A methionine on one helix of the target, a bacterial methenyltetrahydrofolate cyclohydrolase, was the landmark of this binding site: side chains from two helices of a 69-residue minibinder gathered around it.

Target sequence: MTLLKNRSLEDFSGELAASSAAPGGGSAAALSGALGAALVSMVCRLTLGKKEYEEYEEELREVLALSEDLRKNLVNAVDVDAAAYGLVMEAFALPKQTEEEKTVRREAIQKAFREACESPRKTSFWCLEVLRLCARVSGKVNVNAASDLGVGANQALAGLEGAAMNVLINLPSIKDDEYTDLLREEVEEIQDEGRILKTGVMREVLAYIGGAD

Starting binder sequence: MTPEEREALRREFLDLRERFEALTGQGLGYVVRWAIAYLDSASPDAAIAIDGAASLVEDAEEDARRRAR

Folding the sequences together gives this model.
């Protein structure tokens, strides 16, 4: 079976739209983040080498390298997220005829849910990193690409919020209140910062677009 | 699976969802999507997902008893 990242847009979106167990919202969130990162990379490439932006050249090259790393991580996260349900289903399928088997199965189920939360947790953080990059370059990029930076920020926040929902929706399945409380706080902080960053980026982008006479 | 078996599993899953929500105030997360997908496609994996949901409900019941002590 071909990795999701290697399928056509039509095939991936058709599978996402189906009634299948995977891919789902977590894979969609990762793809949104990847598109956000790609747009940051694009905007950097459309700005580098232009004389009116040469004072930002070093910073834009750093941002480009970081956004390319994030794009690759988020593309891979599409498939990592889709595979997570398999780990939980394997644990659910463990034998439960004896008390020893029930204990092993319960522990395996708990381990599988913690591992399944790791993918969307990383996705939410990587989307926050994309938004941080958007904020770093806002005002420093080719004005002809300003709208693309805005689209990138919107995509990154969509991925952040979708990934955060996928962490939060699974926390009730984990029997460890200390772990889930800490993870909930981490995700909420990611959401709070991401929302602030996106609002700031969009304010600057819209000013450029609105300022064009 | 037969239509009768599928409907029995669907009723069991609905009961588990209601019990889990009553105990925790929250839903069963990804398990809801998986169970529904497997029920709709009449997959034998539906029974596995619903057995998994039952285990999650049992854990929530144990936690509730622990808090009441």
């Amino acid at each position: 079976m071909t990795l999701l990242k290697n399928r056509s847009l039509e095939d991936f979106s058709g599978e996402l739209a189906a009634s299948s167990a995977a891919p789902g919202g977590g894979s969609a969130a990762a793809l949104s983040g990847a598109l956000g990162a790609a747009l940051v990379s694009m905007v950097c490439r459309l700005t580098l080498g232009k004389k009116e932006y040469e004072e930002y050249e070093e910073e834009l090259r750093e941002v480009l390298a970081l956004s390319e790393d994030l794009r690759k991580n988020l593309v891979n996260a599409v498939d990592v997220d889709a595979a997570a349900y398999g780990l939980v289903m394997e644990a659910f399928a463990l034998p439960k005829q004896t008390e020893e088997e029930k204990t092993v199965r319960r522990e395996a189920i708990q381990k599988a849910f913690r591992e399944a939360c790791e993918s969307p947790r990383k996705t939410s953080f990587w989307c926050l990193e994309v938004l941080r990059l958007c904020a770093r370059v806002s005002g420093k990029v080719n004005v002809n690409a300003a709208s693309d930076l805005g689209v990138g920020a919107n995509q990154a926040l969509a991925g952040l919020e979708g990934a955060a929902m996928n962490v939060l929706i699974n926390l009730p399945s984990i029997k460890d209140d200390e772990y889930t409380d800490l993870l909930r706080e981490e995700v909420e902080e990611i959401q709070d910062e991401g929302r602030i960053l996106k609002t700031g980026v969009m304010r600057e982008v819209l000013a450029y677009i609105g300022g064009a006479d | 699976m037969t239509p009768e078996e599928r409907e029995a599993l669907r009723r069991e899953f609905l009961d588990l969802r209601e019990r889990f929500e009553a105990l925790t105030g929250q839903g069963l997360g990804y398990v809801v999507r998986w169970a529904i997908a497997y029920l709709d496609s009449a997959s034998p994996d539906a029974a596995i997902a619903i057995d998994g949901a039952a285990s999650l409900v049992e854990d929530a019941e144990e936690d509730a008893r622990r808090r009441a002590r």

That methionine, Met89, belonged to a hydrophobic patch with the target's Tyr85, Val88, Phe92 and Phe113, which the binder's second and third helices covered. The third helix also faced the target's positively charged Lys96, Arg105, Arg106 and Lys175. The second reached the target loop around Ala21 and the helix bearing Asn166, Ile169 and Asn170.

All structures and effects on binding were computed predictions, not measurements. Each candidate carried one binder mutation and was compared with the parent, meaning the best design up to that point.

Tyr30→Gln was predicted to leave binding about the same, and the parent was retained. At the start of the binder's second helix, tyrosine had hydrogen-bonded to the target's Asn166, made a backbone hydrogen bond with Asn170, and rested against both residues and Ile169. Glutamine kept the bond to Asn166 and the contact with Ile169, which suggested that the aromatic ring was dispensable.

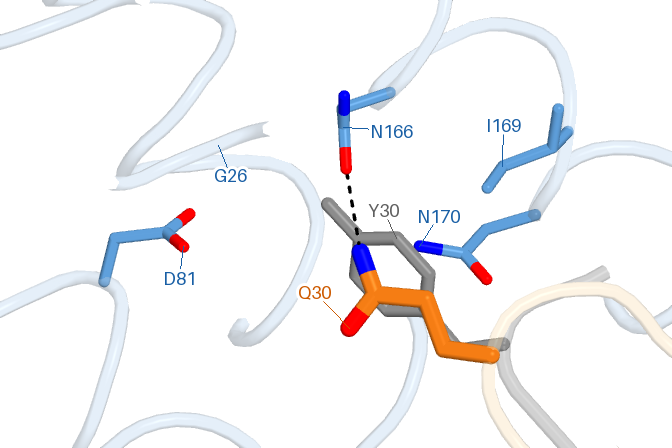
Tyr30→Gln near the target's Asn166, Ile169 and Asn170, with the old side chain in gray, the new one in orange and target residues in blue. Throughout, dashed lines are the polar contacts of just the one model drawn; the text counts only contacts that most of the models share.

Gly52→Val was predicted to destabilize the complex severely and was discarded. This glycine in the third helix had only grazed the target's Phe92 and Arg105, and with valine the binder could no longer be placed reliably. A glycine with few contacts can mark a spot where two surfaces approach too closely to admit a branched side chain, as was probably the case here.

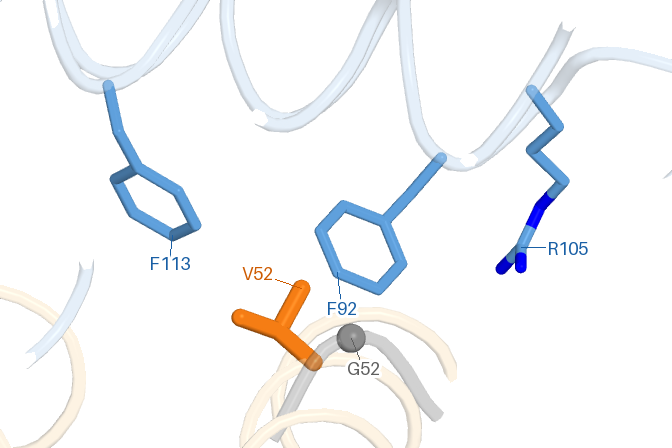
Gly52→Val with the target's Phe92, Arg105 and Phe113.

Asp63→Glu made no appreciable difference to predicted binding, so aspartate stayed. It had formed a salt bridge from the third helix to the target's Lys175. The longer glutamate lost that pairing and lay near the target's Asp177, a like charge. Both changes looked unfavorable, so this end of the interface apparently counted for little.

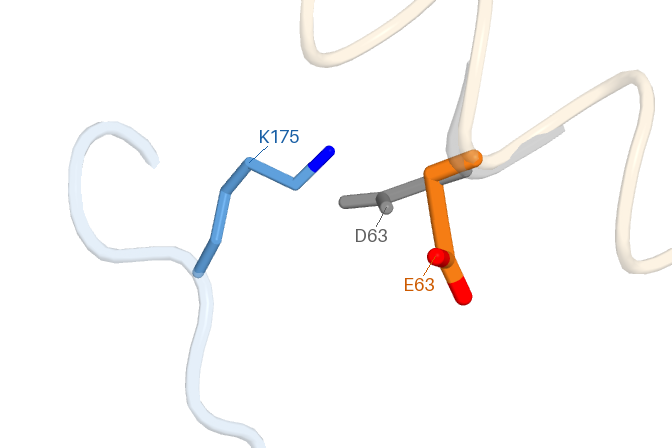
Asp63→Glu beside the target's Lys175.

Ser55→Asp was predicted to strengthen binding, and this candidate became the parent. Serine, in the third helix, had offered a hydrogen bond to the target's Arg105. Aspartate formed salt bridges with both Lys96 and Arg105 and lay against Arg105 and Ile109. The likely benefit was charge complementarity, with a carboxylate replacing a neutral hydroxyl within reach of basic side chains.

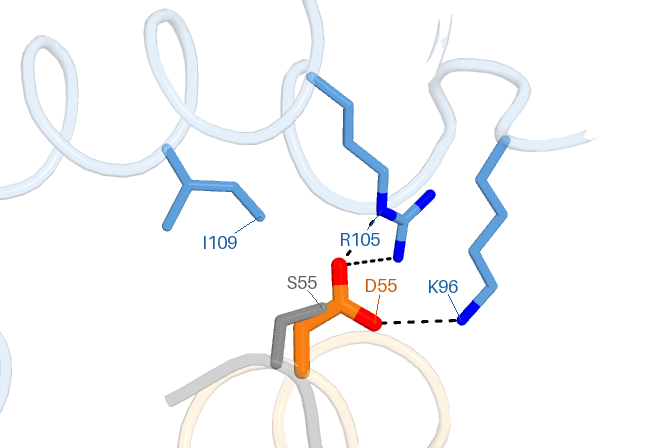
Ser55→Asp among the target's Lys96, Arg105 and Ile109.

Tyr38→Leu gave a better predicted binder and was carried forward along with Asp55. On the second helix, tyrosine had touched the target's Ala21 and Met89. Leucine settled against Tyr85 instead, and the binder's Trp34 gained a contact with the target's Ala84. A smaller aliphatic side chain may have let this helix sit more comfortably on the hydrophobic patch.

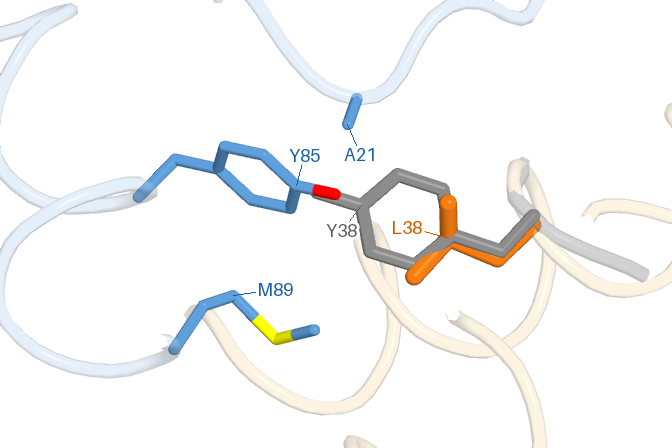
Tyr38→Leu with the target's Ala21, Tyr85 and Met89.

Gln26→Arg was expected neither to help nor to hurt, and it was not kept. From the loop before the binder's second helix, both side chains leaned on the target's Pro172. Arginine also brought its positive charge near the target's Arg184 at no evident cost, perhaps because long, flexible side chains can ease such repulsion.

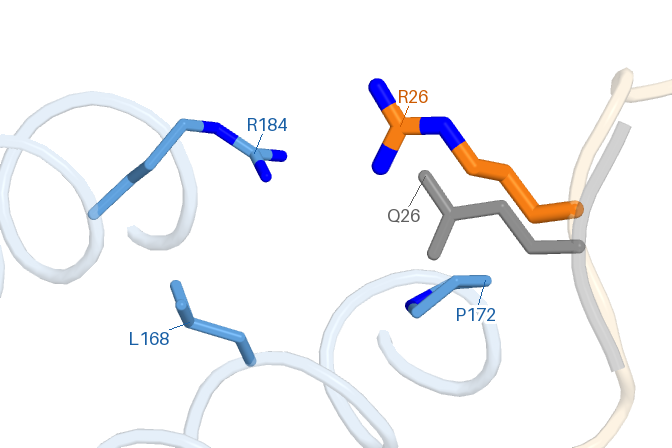
Gln26→Arg near the target's Leu168, Pro172 and Arg184.

Gly29→Leu was predicted to weaken binding greatly, and the parent stood. The loop glycine had made only glancing contact with the target's Ile169 and Asn170, and leucine did no more with Ile169 and Pro172. Its neighbors suffered, however: the binder's Tyr30 lost its packing against Asn166 and its backbone hydrogen bond with Asn170, while Trp34 lost contact with the target's Ala84. Glycine probably allowed a turn or a close approach that positioned the following helix.

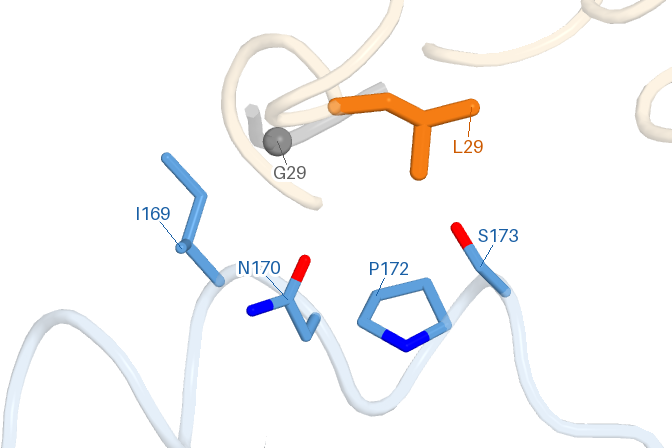
Gly29→Leu with the target's Ile169, Asn170, Pro172 and Ser173.

Arg33→Val produced a poorer predicted binder and was dropped. Arginine had reached from the second helix to hydrogen-bond with the backbone of the target's Ala21. Valine found no lasting partner, and the binder's Trp34 lost its contact with the target's Ala84. The contacts did not establish whether either loss was responsible; valine's branching close to the backbone may itself have disturbed the helix.

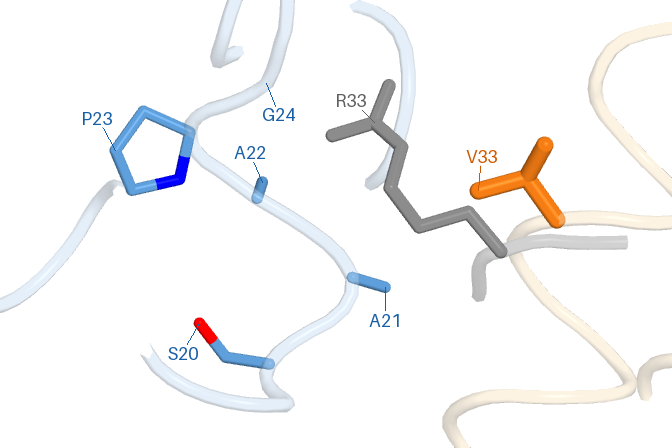
Arg33→Val beside the target loop from Ser20 to Gly24.

Tyr30→Gln, now made in the parent carrying Leu38 and Asp55, was predicted to boost binding and was adopted. In this background tyrosine had hydrogen-bonded to the target's Asp81, packed against Asn166, Ile169 and Asn170, and made a backbone hydrogen bond with Asn170. Glutamine lay against Ile169 and Asn170, and its main chain hydrogen-bonded to that of Ile169. Elsewhere, the binder's Trp34 traded the target's Ala84 for Phe113, and Val31 lost contact with the target's Phe92.

The same mutation had been neutral in the starting design. The intervening changes may have seated the helix differently, so that a slimmer residue now let the backbones meet. A mutation's value thus depended on the parent that received it.

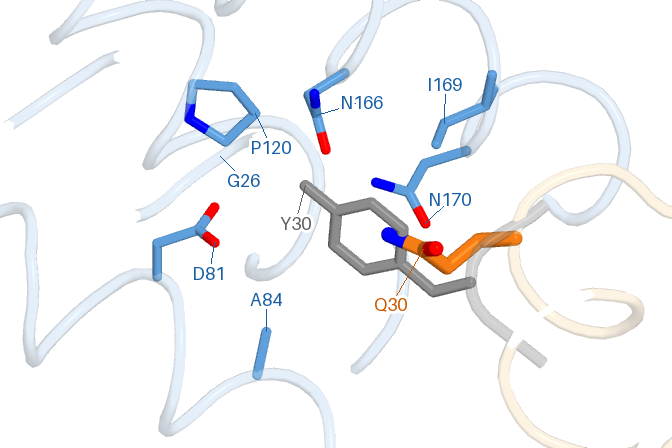
Tyr30→Gln with target residues including Asp81, Asn166, Ile169 and Asn170.

Leu38→Phe was predicted to diminish binding sharply, so leucine remained. Leucine had by now been resting on the target's Tyr85 and Met89, and phenylalanine kept both while adding Ala21. However, the binder's Gln30 gave up its main-chain bond to Ile169 and its contact with Asn170, bonding to Asn166 instead. The binder's Trp34 also left the target's Phe113, although Val31 regained Phe92. Leucine had now outperformed both aromatic residues, suggesting that a ring here pushed the helix out of its preferred position.

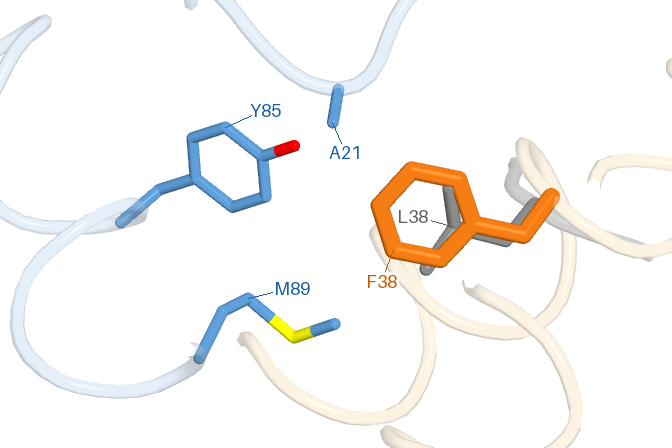
Leu38→Phe with the target's Ala21, Tyr85 and Met89.

Arg33→Pro left predicted binding essentially unchanged and was not taken up. Proline lost the hydrogen bond to the target's Ala21 and only brushed Ile169, while the binder's Val31 shifted from the target's Phe113 to Phe92. The arginine's bond was therefore apparently expendable, and its loss alone could not explain the valine result. Proline may have been tolerated because it lay near the start of the helix, where it tends to be less disruptive.

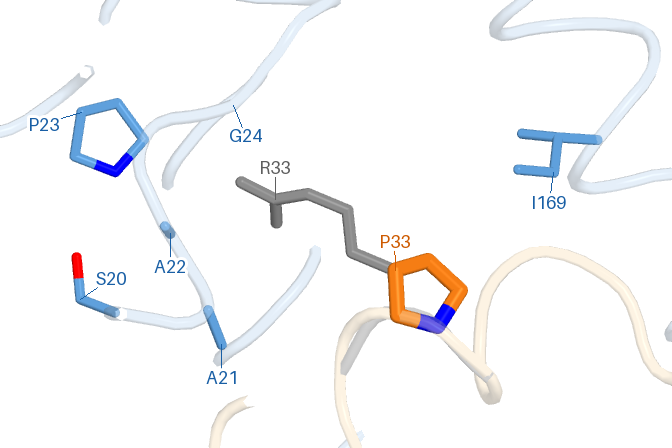
Arg33→Pro with the target's Ile169 and the loop from Ser20 to Gly24.

Ala49→Lys gave a far poorer predicted binder and was rejected. Alanine's methyl group, on the third helix, had sat against the target's Met89. With lysine, no dependable arrangement of the complex emerged. A long, charged side chain presumably could neither fit this close hydrophobic contact nor stay hydrated within it.

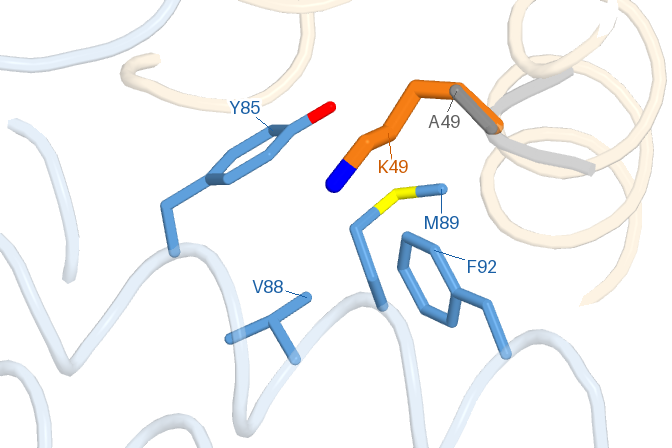
Ala49→Lys with the target's Tyr85, Val88, Met89 and Phe92.

Asp63→Glu, tried in the current parent, was again predicted to have little effect and was set aside. The salt bridge to the target's Lys175 disappeared, and glutamate made no persistent contact in its place. Unlike the mutation at binder position 30, this one was neutral in both backgrounds.

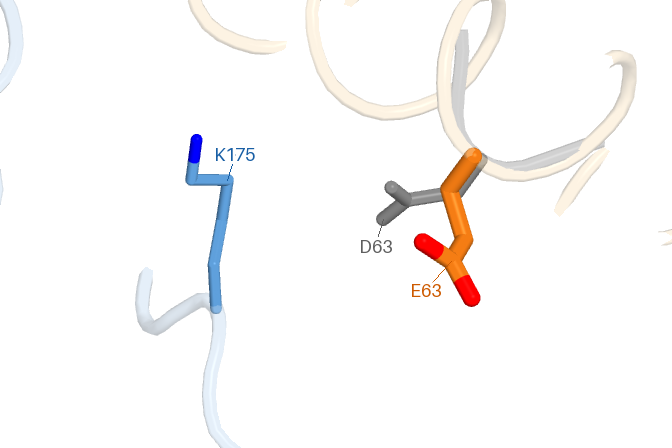
Asp63→Glu near the target's Lys175.

Asp63→Thr was an equally good predicted binder, and the parent was unchanged. Threonine lost the bridge to Lys175 and did not engage the target, while the binder's Arg67 paired with the target's Asp177. That new pair might have compensated, but together with the glutamate results, the simpler inference was that the original bridge contributed little.

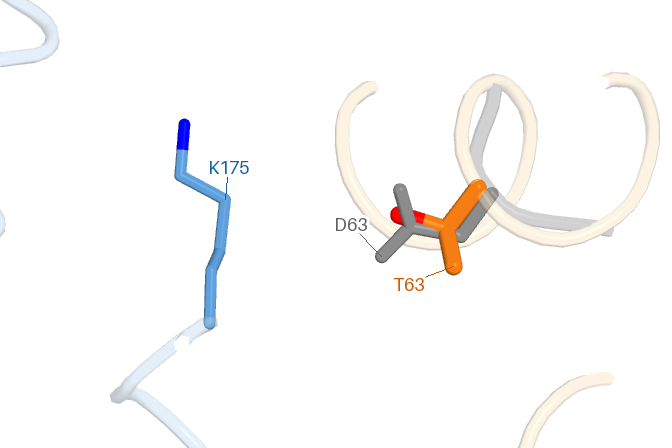
Asp63→Thr beside the target's Lys175.

Leu28→Ile was expected to hurt binding and was not carried forward. In the loop before the second helix, both isomers merely skimmed the target's Pro172 and Ser173. The binder's Val31 and Ala37 even gained contacts, with the target's Phe92 and Ser20 respectively. The contacts did not explain this result.

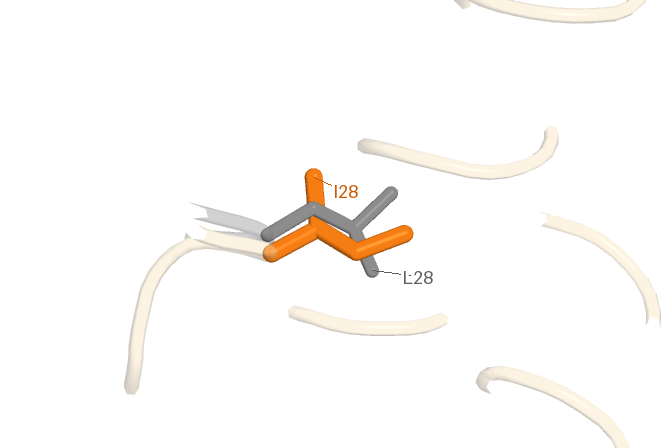
Leu28→Ile in the binder, with no target residue close enough to be drawn.

Ile48→Val was predicted neither to stabilize nor to destabilize the complex, and isoleucine stayed. From the third helix, either side chain covered the target's Met89, Phe92 and Ala93. A branched hydrophobic residue seemed sufficient, with or without isoleucine's extra carbon.

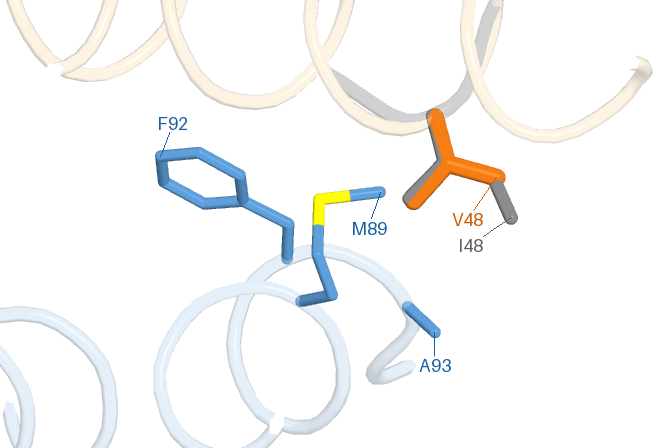
Ile48→Val with the target's Met89, Phe92 and Ala93.

Phe13→Leu left predicted binding about level with the parent's and was not retained. Neither residue, in the first helix, made sustained contact with the target. The binder's Asp55 lost its packing against the target's Arg105 and Ile109 but kept its salt bridges, consistent with charge being its main contribution.

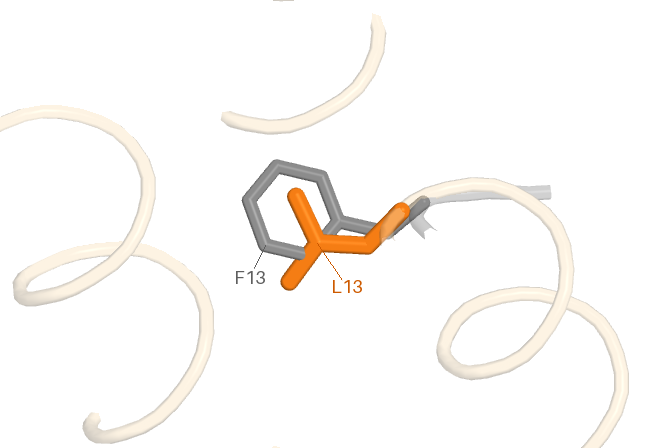
Phe13→Leu in the binder, with no target residue near enough to be shown.

Thr2→Ser had no notable predicted effect, and the parent was kept. This position lay in the loop at the binder's amino terminus, where neither of these small hydroxyl-bearing residues held on to the target.

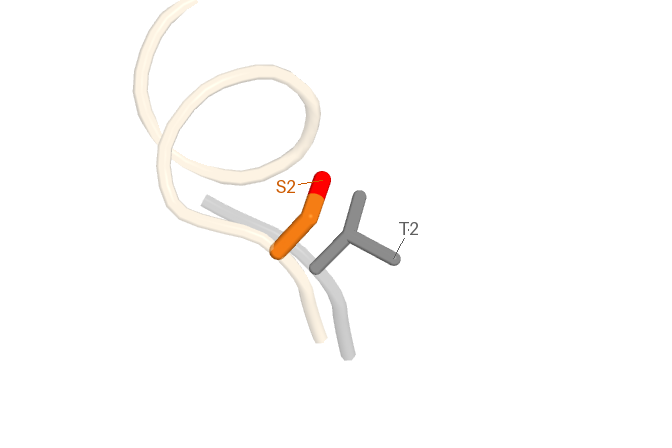
Thr2→Ser in the binder, with no target residue within drawing range.

The best design overall combined Ser55→Asp, Tyr38→Leu and Tyr30→Gln. It was a far better predicted binder than the starting design, and its interface was modelled with confidence.

Final binder sequence: MTPEEREALRREFLDLRERFEALTGQGLGQVVRWAIALLDSASPDAAIAIDGAADLVEDAEEDARRRAR

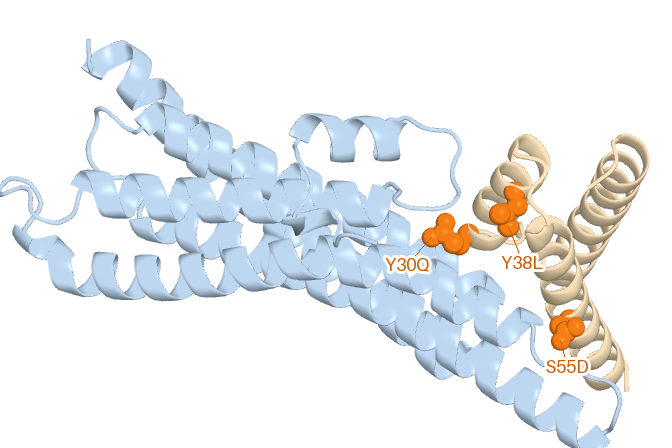
The whole final complex, with the target in pale blue, the binder in pale orange and the side chains that differ from the start as orange spheres.

Taken together, the predictions favored a binder that covered the target's hydrophobic patch with closely fitted nonpolar side chains. The binder's Trp34 spanned the target's Ala21, Tyr85, Val88 and Phe113, with Val31 alongside, although neither binder residue was mutated. Around the target's Met89, the preferred binder residues were leucine at 38, isoleucine or valine at 48, and a small alanine at 49.

Beside that patch, the predictions favored negative charge facing the target's basic residues. The clearest case was the binder's Asp55, which shared Lys96 and Arg105 with Asp51; the binder's Asp59 and Glu62 paired with the target's Arg106 but went untested. Against the target's Ile169, glutamine was preferred at binder position 30 once Leu38 and Asp55 were present. Binder positions 2, 13, 26 and 63 tolerated the substitutions tried.

The predictions most strongly disfavored added bulk at the binder's Gly29 and Gly52, lysine at 49 and phenylalanine at 38, and they also went against isoleucine at 28 and valine at 33. Some of the positions most worth preserving held the smallest residues, which showed hardly any contact but probably allowed the rest of the interface to close.